How can a small helical protein grip a surface where leucines and aromatic rings lie among charged side chains and backbone groups? Covering the nonpolar atoms is favorable, but any polar atom that loses its water needs a new partner. Here the surface belongs to a LuxR family transcriptional regulator from Enterobacteriaceae, and the binder is a 77-residue minibinder.

The target sequence, possibly a single domain of the protein, is: MKKTTCYVKTEIMEHDLTAHFWICPTLTASECCVFELLVKGYTVTQISERRSRSAKTVSIQKHQIYKKLGIRNDVTFWLDLSLSPYVKIKFEPAPVVS

The starting design is: PSRAEIDRAHRAEKERIARLLERAAREGSEAKLAEVERRLRVFFAELEKHGFIPPGIADLFFFVTLLSVKKRFRAAQ

Here is the predicted structure of the unmutated complex.
């Protein structure tokens, strides 16, 4: 079975834009789930609670994600992500509601 | 300059910013953190200027990145 492309969608309401993240299939399904929460700003503790895993397990998964995506550390997360060759980012207009 | 040269320049600046961030966090230097902020603003503005991100999004990426950087910096002190 090939690795699954990790997909994250987030809405930027201030600009009426939707942001889409596609991660090259280097992540496992579990890592993809953890990455989605990391992108949304959740802490290791919050991720641990949501996924019913120990904080130690989540921390290990976070480290593997960073290694696979070329993210140096928490301080450089978005900087490294914005130019990572393993992540494609697209923007589109938010769905029309009115 | 060619598109390849522009892309290389962005990646080189990213590396310089990343190294400065590492030093700022390690040393607890507010002066280096302020320099990181200035470089990040220019970095995302250049990405927008060259069409890597849509118009009006550079400030969002800058703001989200800066908040993350400052939060981690304060936690390290």
């Amino acid at each position: 079975m090939k690795k699954t492309t990790c997909y994250v969608k987030t809405e930027i309401m201030e600009h009426d834009l939707t942001a889409h993240f596609w991660i090259c299939p280097t992540l496992t399904a579990s890592e993809c789930c953890v990455f989605e929460l990391l992108v949304k700003g959740y802490t290791v503790t919050q991720i641990s609670e949501r996924r019913s895993r120990s904080a130690k397990t989540v921390s290990i998964q976070k480290h593997q994600i960073y290694k696979k995506l070329g993210i140096r550390n928490d301080v450089t997360f978005w900087l490294d992500l914005s130019l990572s060759p393993y992540v494609k980012i697209k923007f589109e207009p938010a769905p029309v509601v009115s | 300059p060619s598109r390849a040269e522009i892309d290389r320049a962005h990646r080189a600046e990213k590396e310089r910013i990343a190294r400065l961030l590492e030093r700022a966090a390690r040393e607890g230097s507010e002066a280096k953190l302020a320099e990181v902020e200035r470089r990040l603003r220019v970095f995302f503005a250049e990405l927008e200027k060259h069409g890597f991100i849509p118009p009006g999004i550079a400030d969002l990426f800058f703001f989200v990145t800066l908040l993350s950087v400052k939060k981690r910096f304060r936690a390290a002190q």

All structures and binding outcomes here are computed predictions, not measurements. Each variant is made from, and compared with, the best design so far, called the baseline.

What happens when the binder's third helix takes I57K and R72M together? The variant is inferior by the score, so the start remains the baseline. Neither design can be placed reliably on the target, which leaves no contacts to explain the difference.

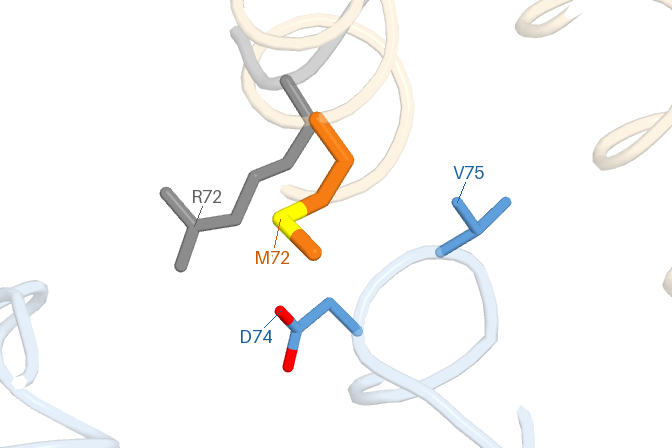
R72M is shown near target D74 and V75, with the old binder laid onto the new pose, the old side chain gray, the new one orange and target residues blue. Each close-up shows one of several predicted models, with close polar atoms joined by dashes; the description keeps to bonds found in a majority of the models.

What does S68R, in the same helix, do? It brings a large predicted gain and is carried forward. The binder now has a well-defined pose, in which R68 hydrogen-bonds to the backbone of target D74 and lies against target V75 and F77. Arginine probably suits this spot because it reaches much farther than serine, offering a nonpolar stem and a polar tip.

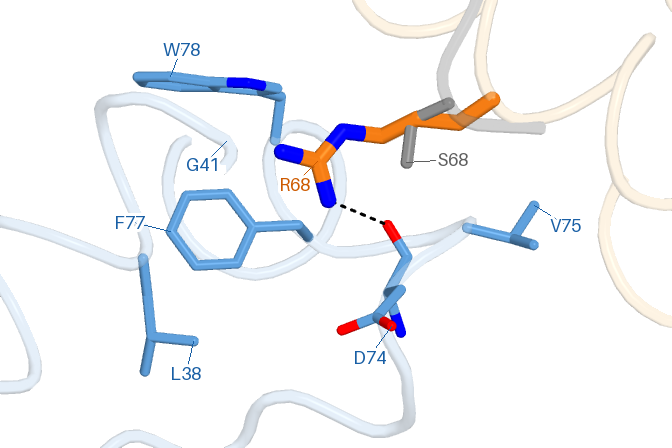
S68R is shown with target L38, G41, D74, V75, F77 and W78.

How does L21A in the first helix fare? It is far inferior by the score and is dropped. Binder L21 only grazes target V75, yet with alanine the pose becomes uncertain. So faint a contact does not explain so large an effect.

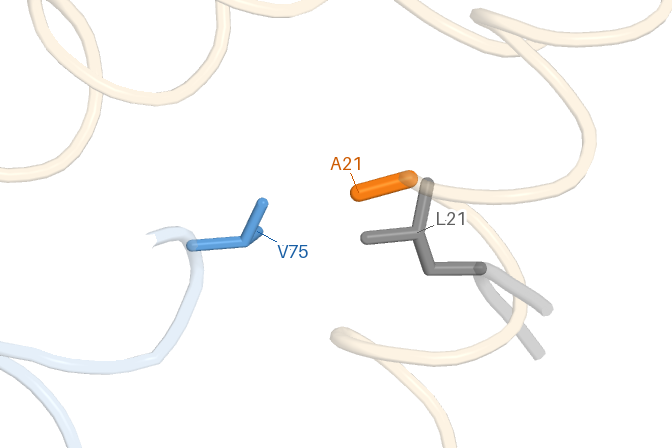
L21A appears beside target V75.

What if the binder edit R72E reverses a charge on the third helix? The result is a predicted loss, and arginine stays. Both side chains rest against target V75, so the contacts offer no clear reason.

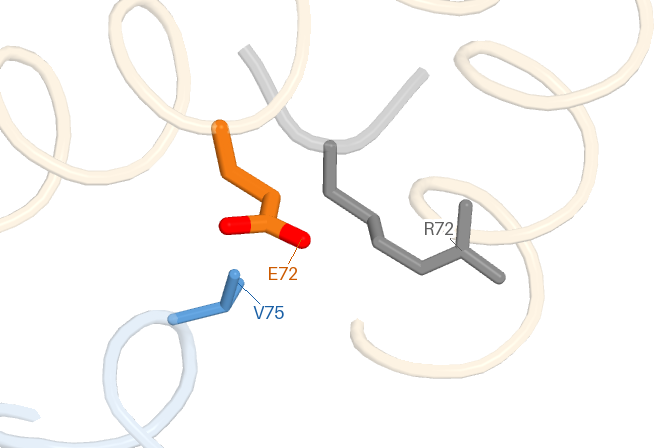
The binder edit R72E is drawn with target V75.

How does I57N, near the start of the third helix, compare? This variant is far superior by the score and becomes the baseline. Isoleucine lies against target F91, while asparagine keeps that contact and adds a hydrogen bond to the F91 backbone. Nearby, binder P54 meets target K90, and binder F61 trades target W78 for I89. The short amide plausibly fastens this end of the helix to the target's strand.

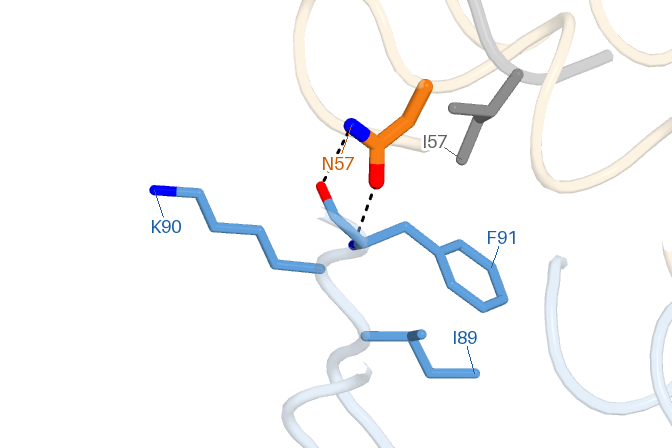
I57N is shown with target I89, K90 and F91.

What follows from F63R in the third helix? A large predicted loss follows, and the edit is discarded. Binder F63 has no consistent target contact, and arginine only brushes target H15 and L17. Farther off, binder H10 and R11 lose their hold on target L83. The effect may be indirect, with phenylalanine supporting the arrangement of the binder's own helices.

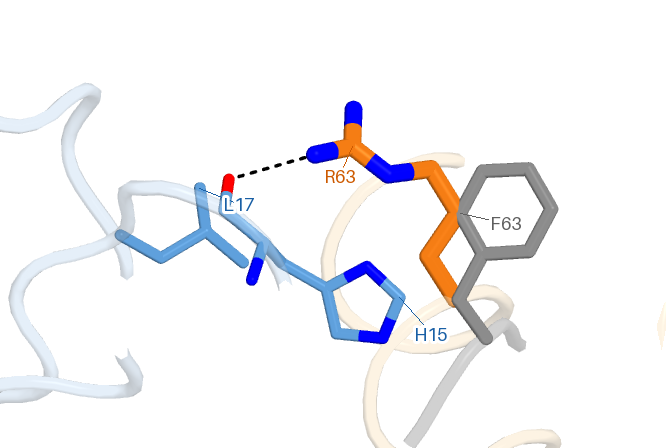
F63R appears with target H15 and L17.

What does exchanging one ring for another with F61H do? The variant is far inferior by the score, so the baseline stands. Binder F61 nestles against target S82, I89 and F91. Histidine keeps the latter two, but the pose shifts, and the first helix gives up contacts with target L83 while gaining others around V75 and T76. A smaller, more polar ring seems a poor match for this largely nonpolar patch.

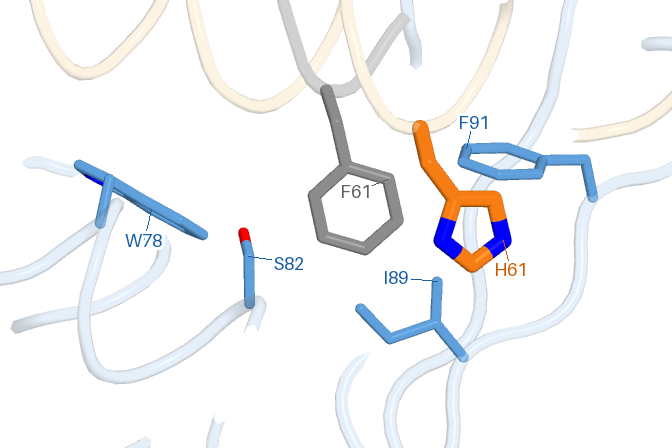
F61H is drawn among target W78, S82, I89 and F91.

How do E15A and F61P fare as a pair? They give a large predicted loss, and neither is kept. Alanine removes the salt bridge from the binder's first helix to target R72. The binder adopts another pose, with P61 against target H15 instead of the patch around F91. Proline may also distort the third helix, although the two edits' effects cannot be separated.

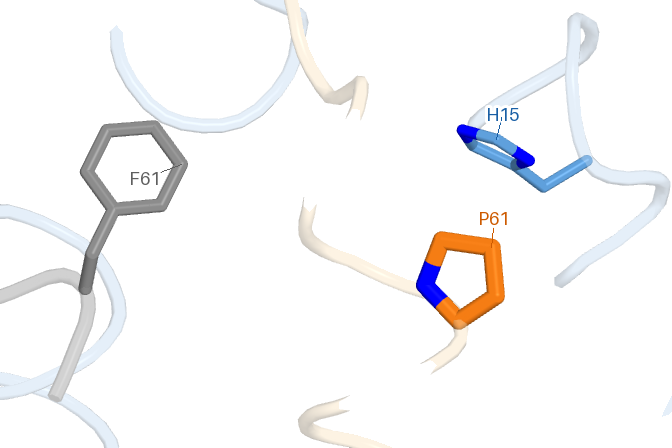
F61P is shown near target H15, with the old binder laid onto the new pose.

What does R72E do in a binder that now carries N57? It is about level by the score and is not adopted. Glutamate keeps the contact with target V75 and also touches target D74, bringing like charges close. New contacts elsewhere, such as binder F44 with target S82, may offset that repulsion.

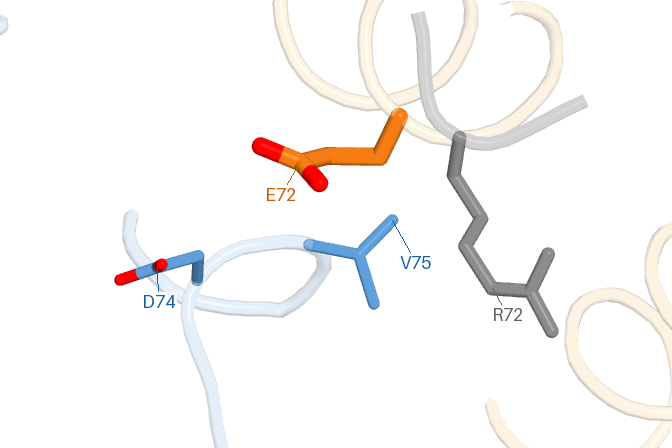
The binder edit R72E appears with target D74 and V75.

What happens when the first helix takes R11L and L21K? The variant is far inferior by the score and is set aside. In the baseline, binder R11 hydrogen-bonds to the backbone of target L83, and binder L21 rests on target V75, whereas the variant has no dependable pose. Losing the hydrogen bond or putting a charge beside valine could each contribute.

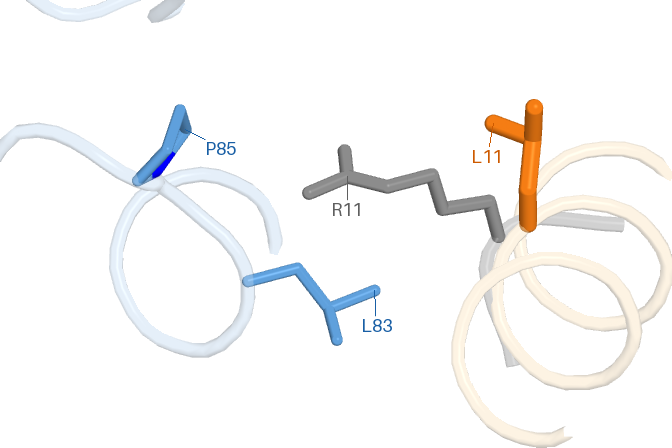
R11L is shown near target L83 and P85, with the variant laid onto the earlier design's pose.

How does the combination of A18G and R68W compare? It yields a predicted gain, and both edits enter the baseline. Binder R68 hydrogen-bonds to the backbones of target L38 and D74. Tryptophan gives up the L38 bond but keeps the other, stays against target F77 and W78, and also covers G41. In the first helix, G18 only skims the target, much as alanine does. A broad ring may fit well over a glycine flanked by aromatics, but this pair alone cannot assign the credit.

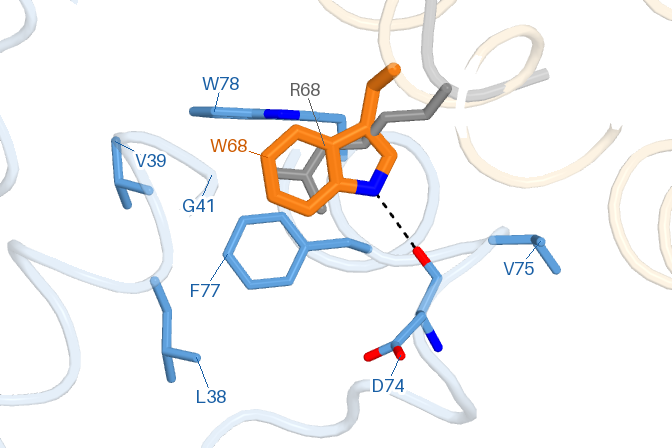
R68W is drawn with target L38, V39, G41, D74, V75, F77 and W78.

What if W68R restores arginine while G18 stays? The variant is inferior by the score, so tryptophan remains. Arginine hydrogen-bonds to the backbones of target L38 and V39 and still touches F77 and W78, but the G41 contact and D74 bond are gone. Binder K71 also loses its salt bridge to target E14. This single edit isolates a preference for tryptophan, probably for its combination of a flat surface and a hydrogen-bond donor.

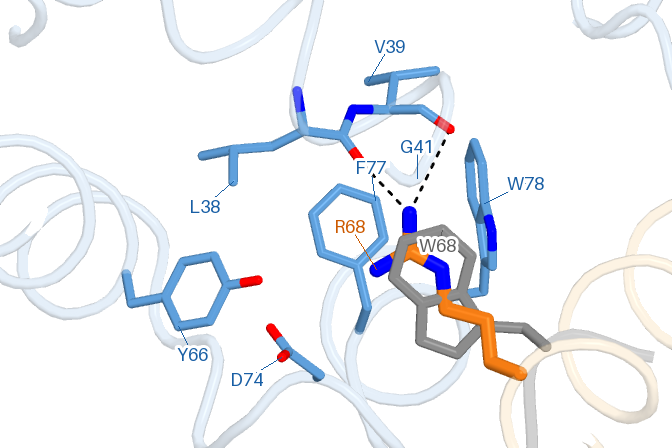
W68R appears among target L38, V39, G41, Y66, D74, F77 and W78.

How does L21A fare on the present baseline? There is essentially no predicted change, and leucine is retained. Binder L21 lies against target V75 and T76, while alanine just reaches V75. The contrast with the earlier large loss suggests that an interface containing N57 and W68 depends less on this leucine.

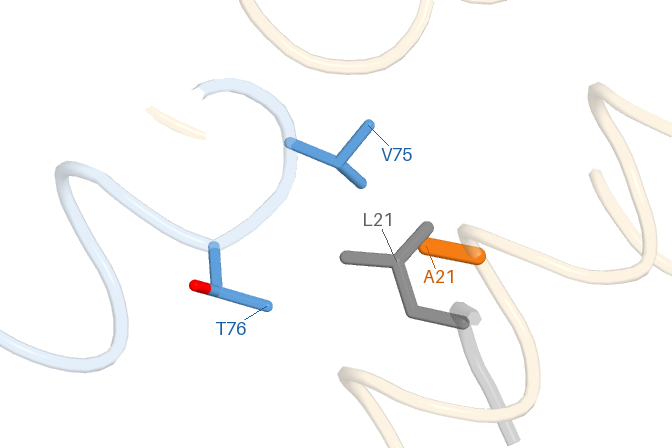
L21A is shown beside target V75 and T76.

What does returning a methyl group with G18A do? The two designs are roughly tied by the score, and glycine stays. Either residue makes only glancing contact with target R72, T76 and L79. The earlier paired gain therefore appears to come from R68W.

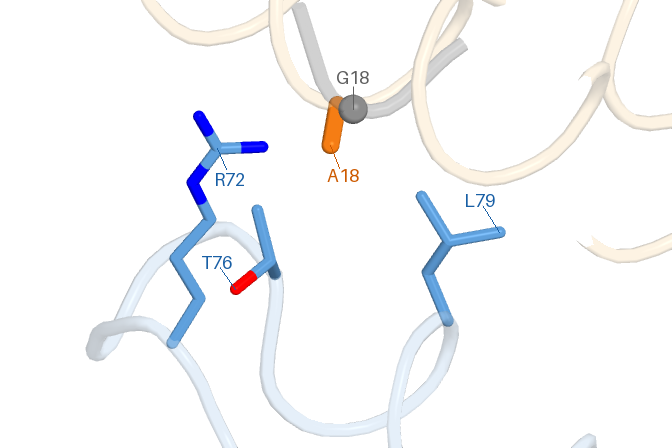
G18A is drawn with target R72, T76 and L79.

What results from combining F63R with W68R? The predicted loss is large, and the baseline is unchanged. Binder R63 finds no lasting target partner. Binder R68 forms a salt bridge with target E14 and touches W78, but lacks tryptophan's contacts with target G41, D74 and F77. The bond from binder R11 to target L83 also disappears. Each edit is unfavorable in its own variant, and the new salt bridge evidently does not compensate.

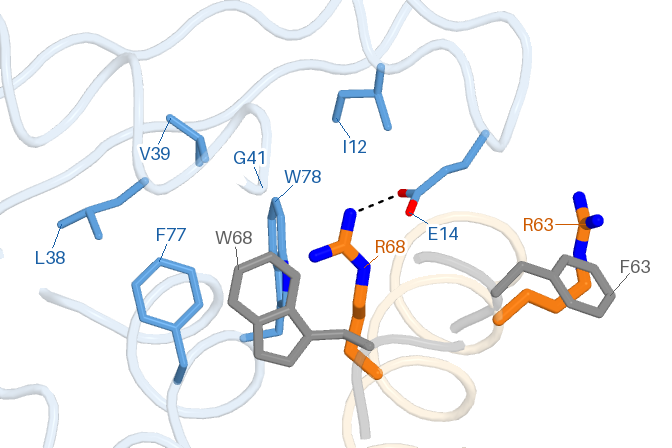
W68R and F63R appear with target I12, E14, L38, V39, G41, F77 and W78.

How does the longer, polar side chain of G18Q compare? It is about even by the score and is not carried forward. Where glycine hardly meets the target, glutamine hydrogen-bonds to target R72 and leans on T76. Meanwhile binder L21 loses target T76, and binder E22 loses its hydrogen bond to target N73, so the changes may cancel.

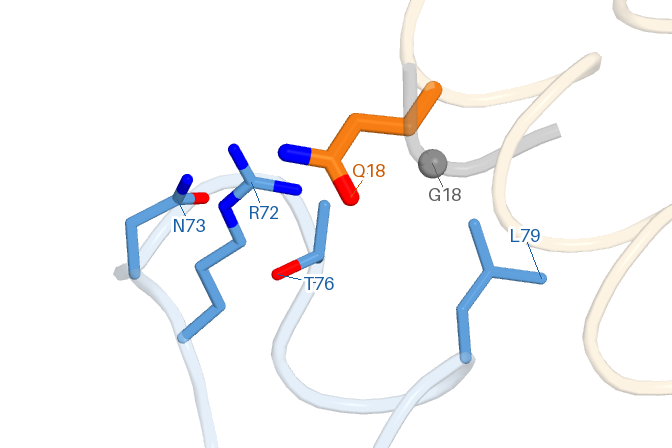
G18Q is shown with target R72, N73, T76 and L79.

What do I17W and W68Y do together? They make the design far inferior by the score, and both are dropped. The baseline sets binder I17 against target L79 and binder W68 against target G41, F77 and W78, but the variant cannot be positioned with confidence. Tryptophan may crowd the first helix, or tyrosine may miss the backbone bond to target D74, but neither edit is tested alone.

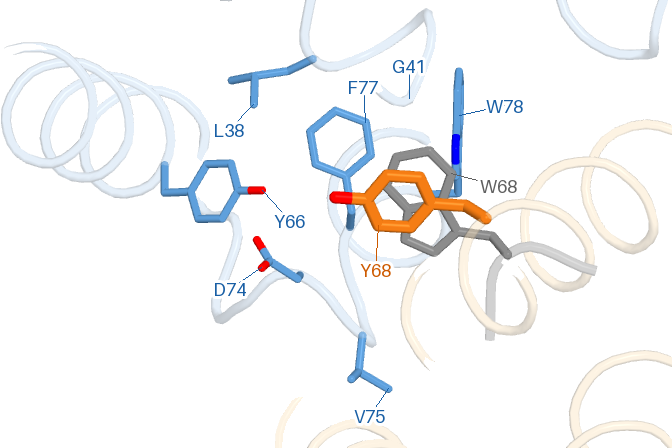
W68Y is shown near target G41, D74, F77 and W78, with the variant laid onto the earlier design's pose.

What happens when R11L is paired with L60W? The prediction hardly moves, so the baseline holds. Binder L11 loses arginine's hydrogen bond and only brushes target L83. On the third helix, W60 keeps leucine's contacts with target L17 and F91 and extends to E92 and P93. The added surface may balance the lost bond, or both changes may matter little.

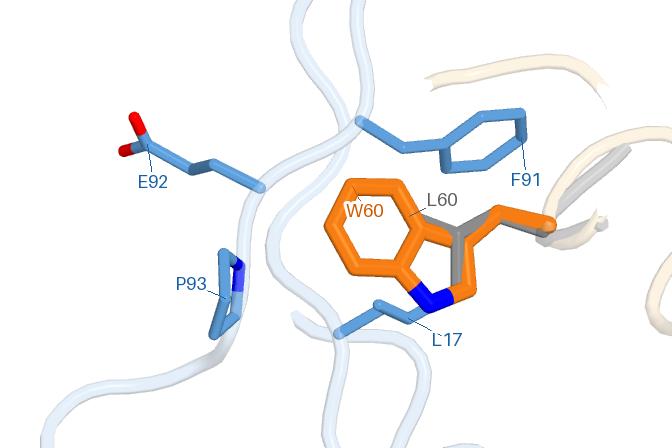
L60W is drawn with target L17, F91, E92 and P93.

The best design overall carries A18G, I57N and S68W. It is far superior to the start by the score, and its interface is predicted with confidence.

Its sequence is: PSRAEIDRAHRAEKERIGRLLERAAREGSEAKLAEVERRLRVFFAELEKHGFIPPGNADLFFFVTLLWVKKRFRAAQ

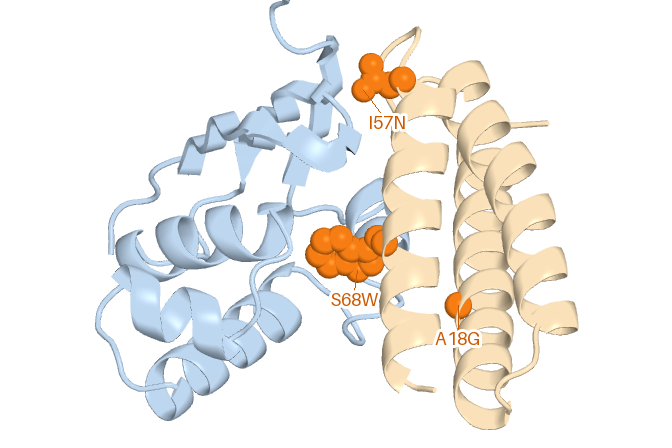
The whole final complex is shown with the target pale blue, the binder pale orange and the side chains that differ from the start as orange spheres.

Against this target, the predictions favor a third helix that combines packing with hydrogen bonds to the target's backbone. At binder position 57, asparagine does this with target F91. At position 68, tryptophan bonds to target D74 while covering G41, F77 and W78, and arginine is the runner-up. Between them, binder position 61 favors a nonpolar phenylalanine ring against target S82, I89 and F91.

The first helix adds nonpolar contacts from I17 and L21 to target L79 and V75, and salt bridges from K14 and E15 to target D80 and R72, though of these only L21 is edited alone. Binder position 18 accepts glycine, alanine or glutamine. The predictions disfavor histidine at binder position 61 and arginine at 63, even though F63 scarcely meets the target. Proline at 61, lysine at 21, tryptophan at 17 and tyrosine at 68 are suspect, but only on the evidence of paired edits. The binder edits L21A and R72E are tolerated only on the later baselines, so leucine and arginine remain the safer predicted choices.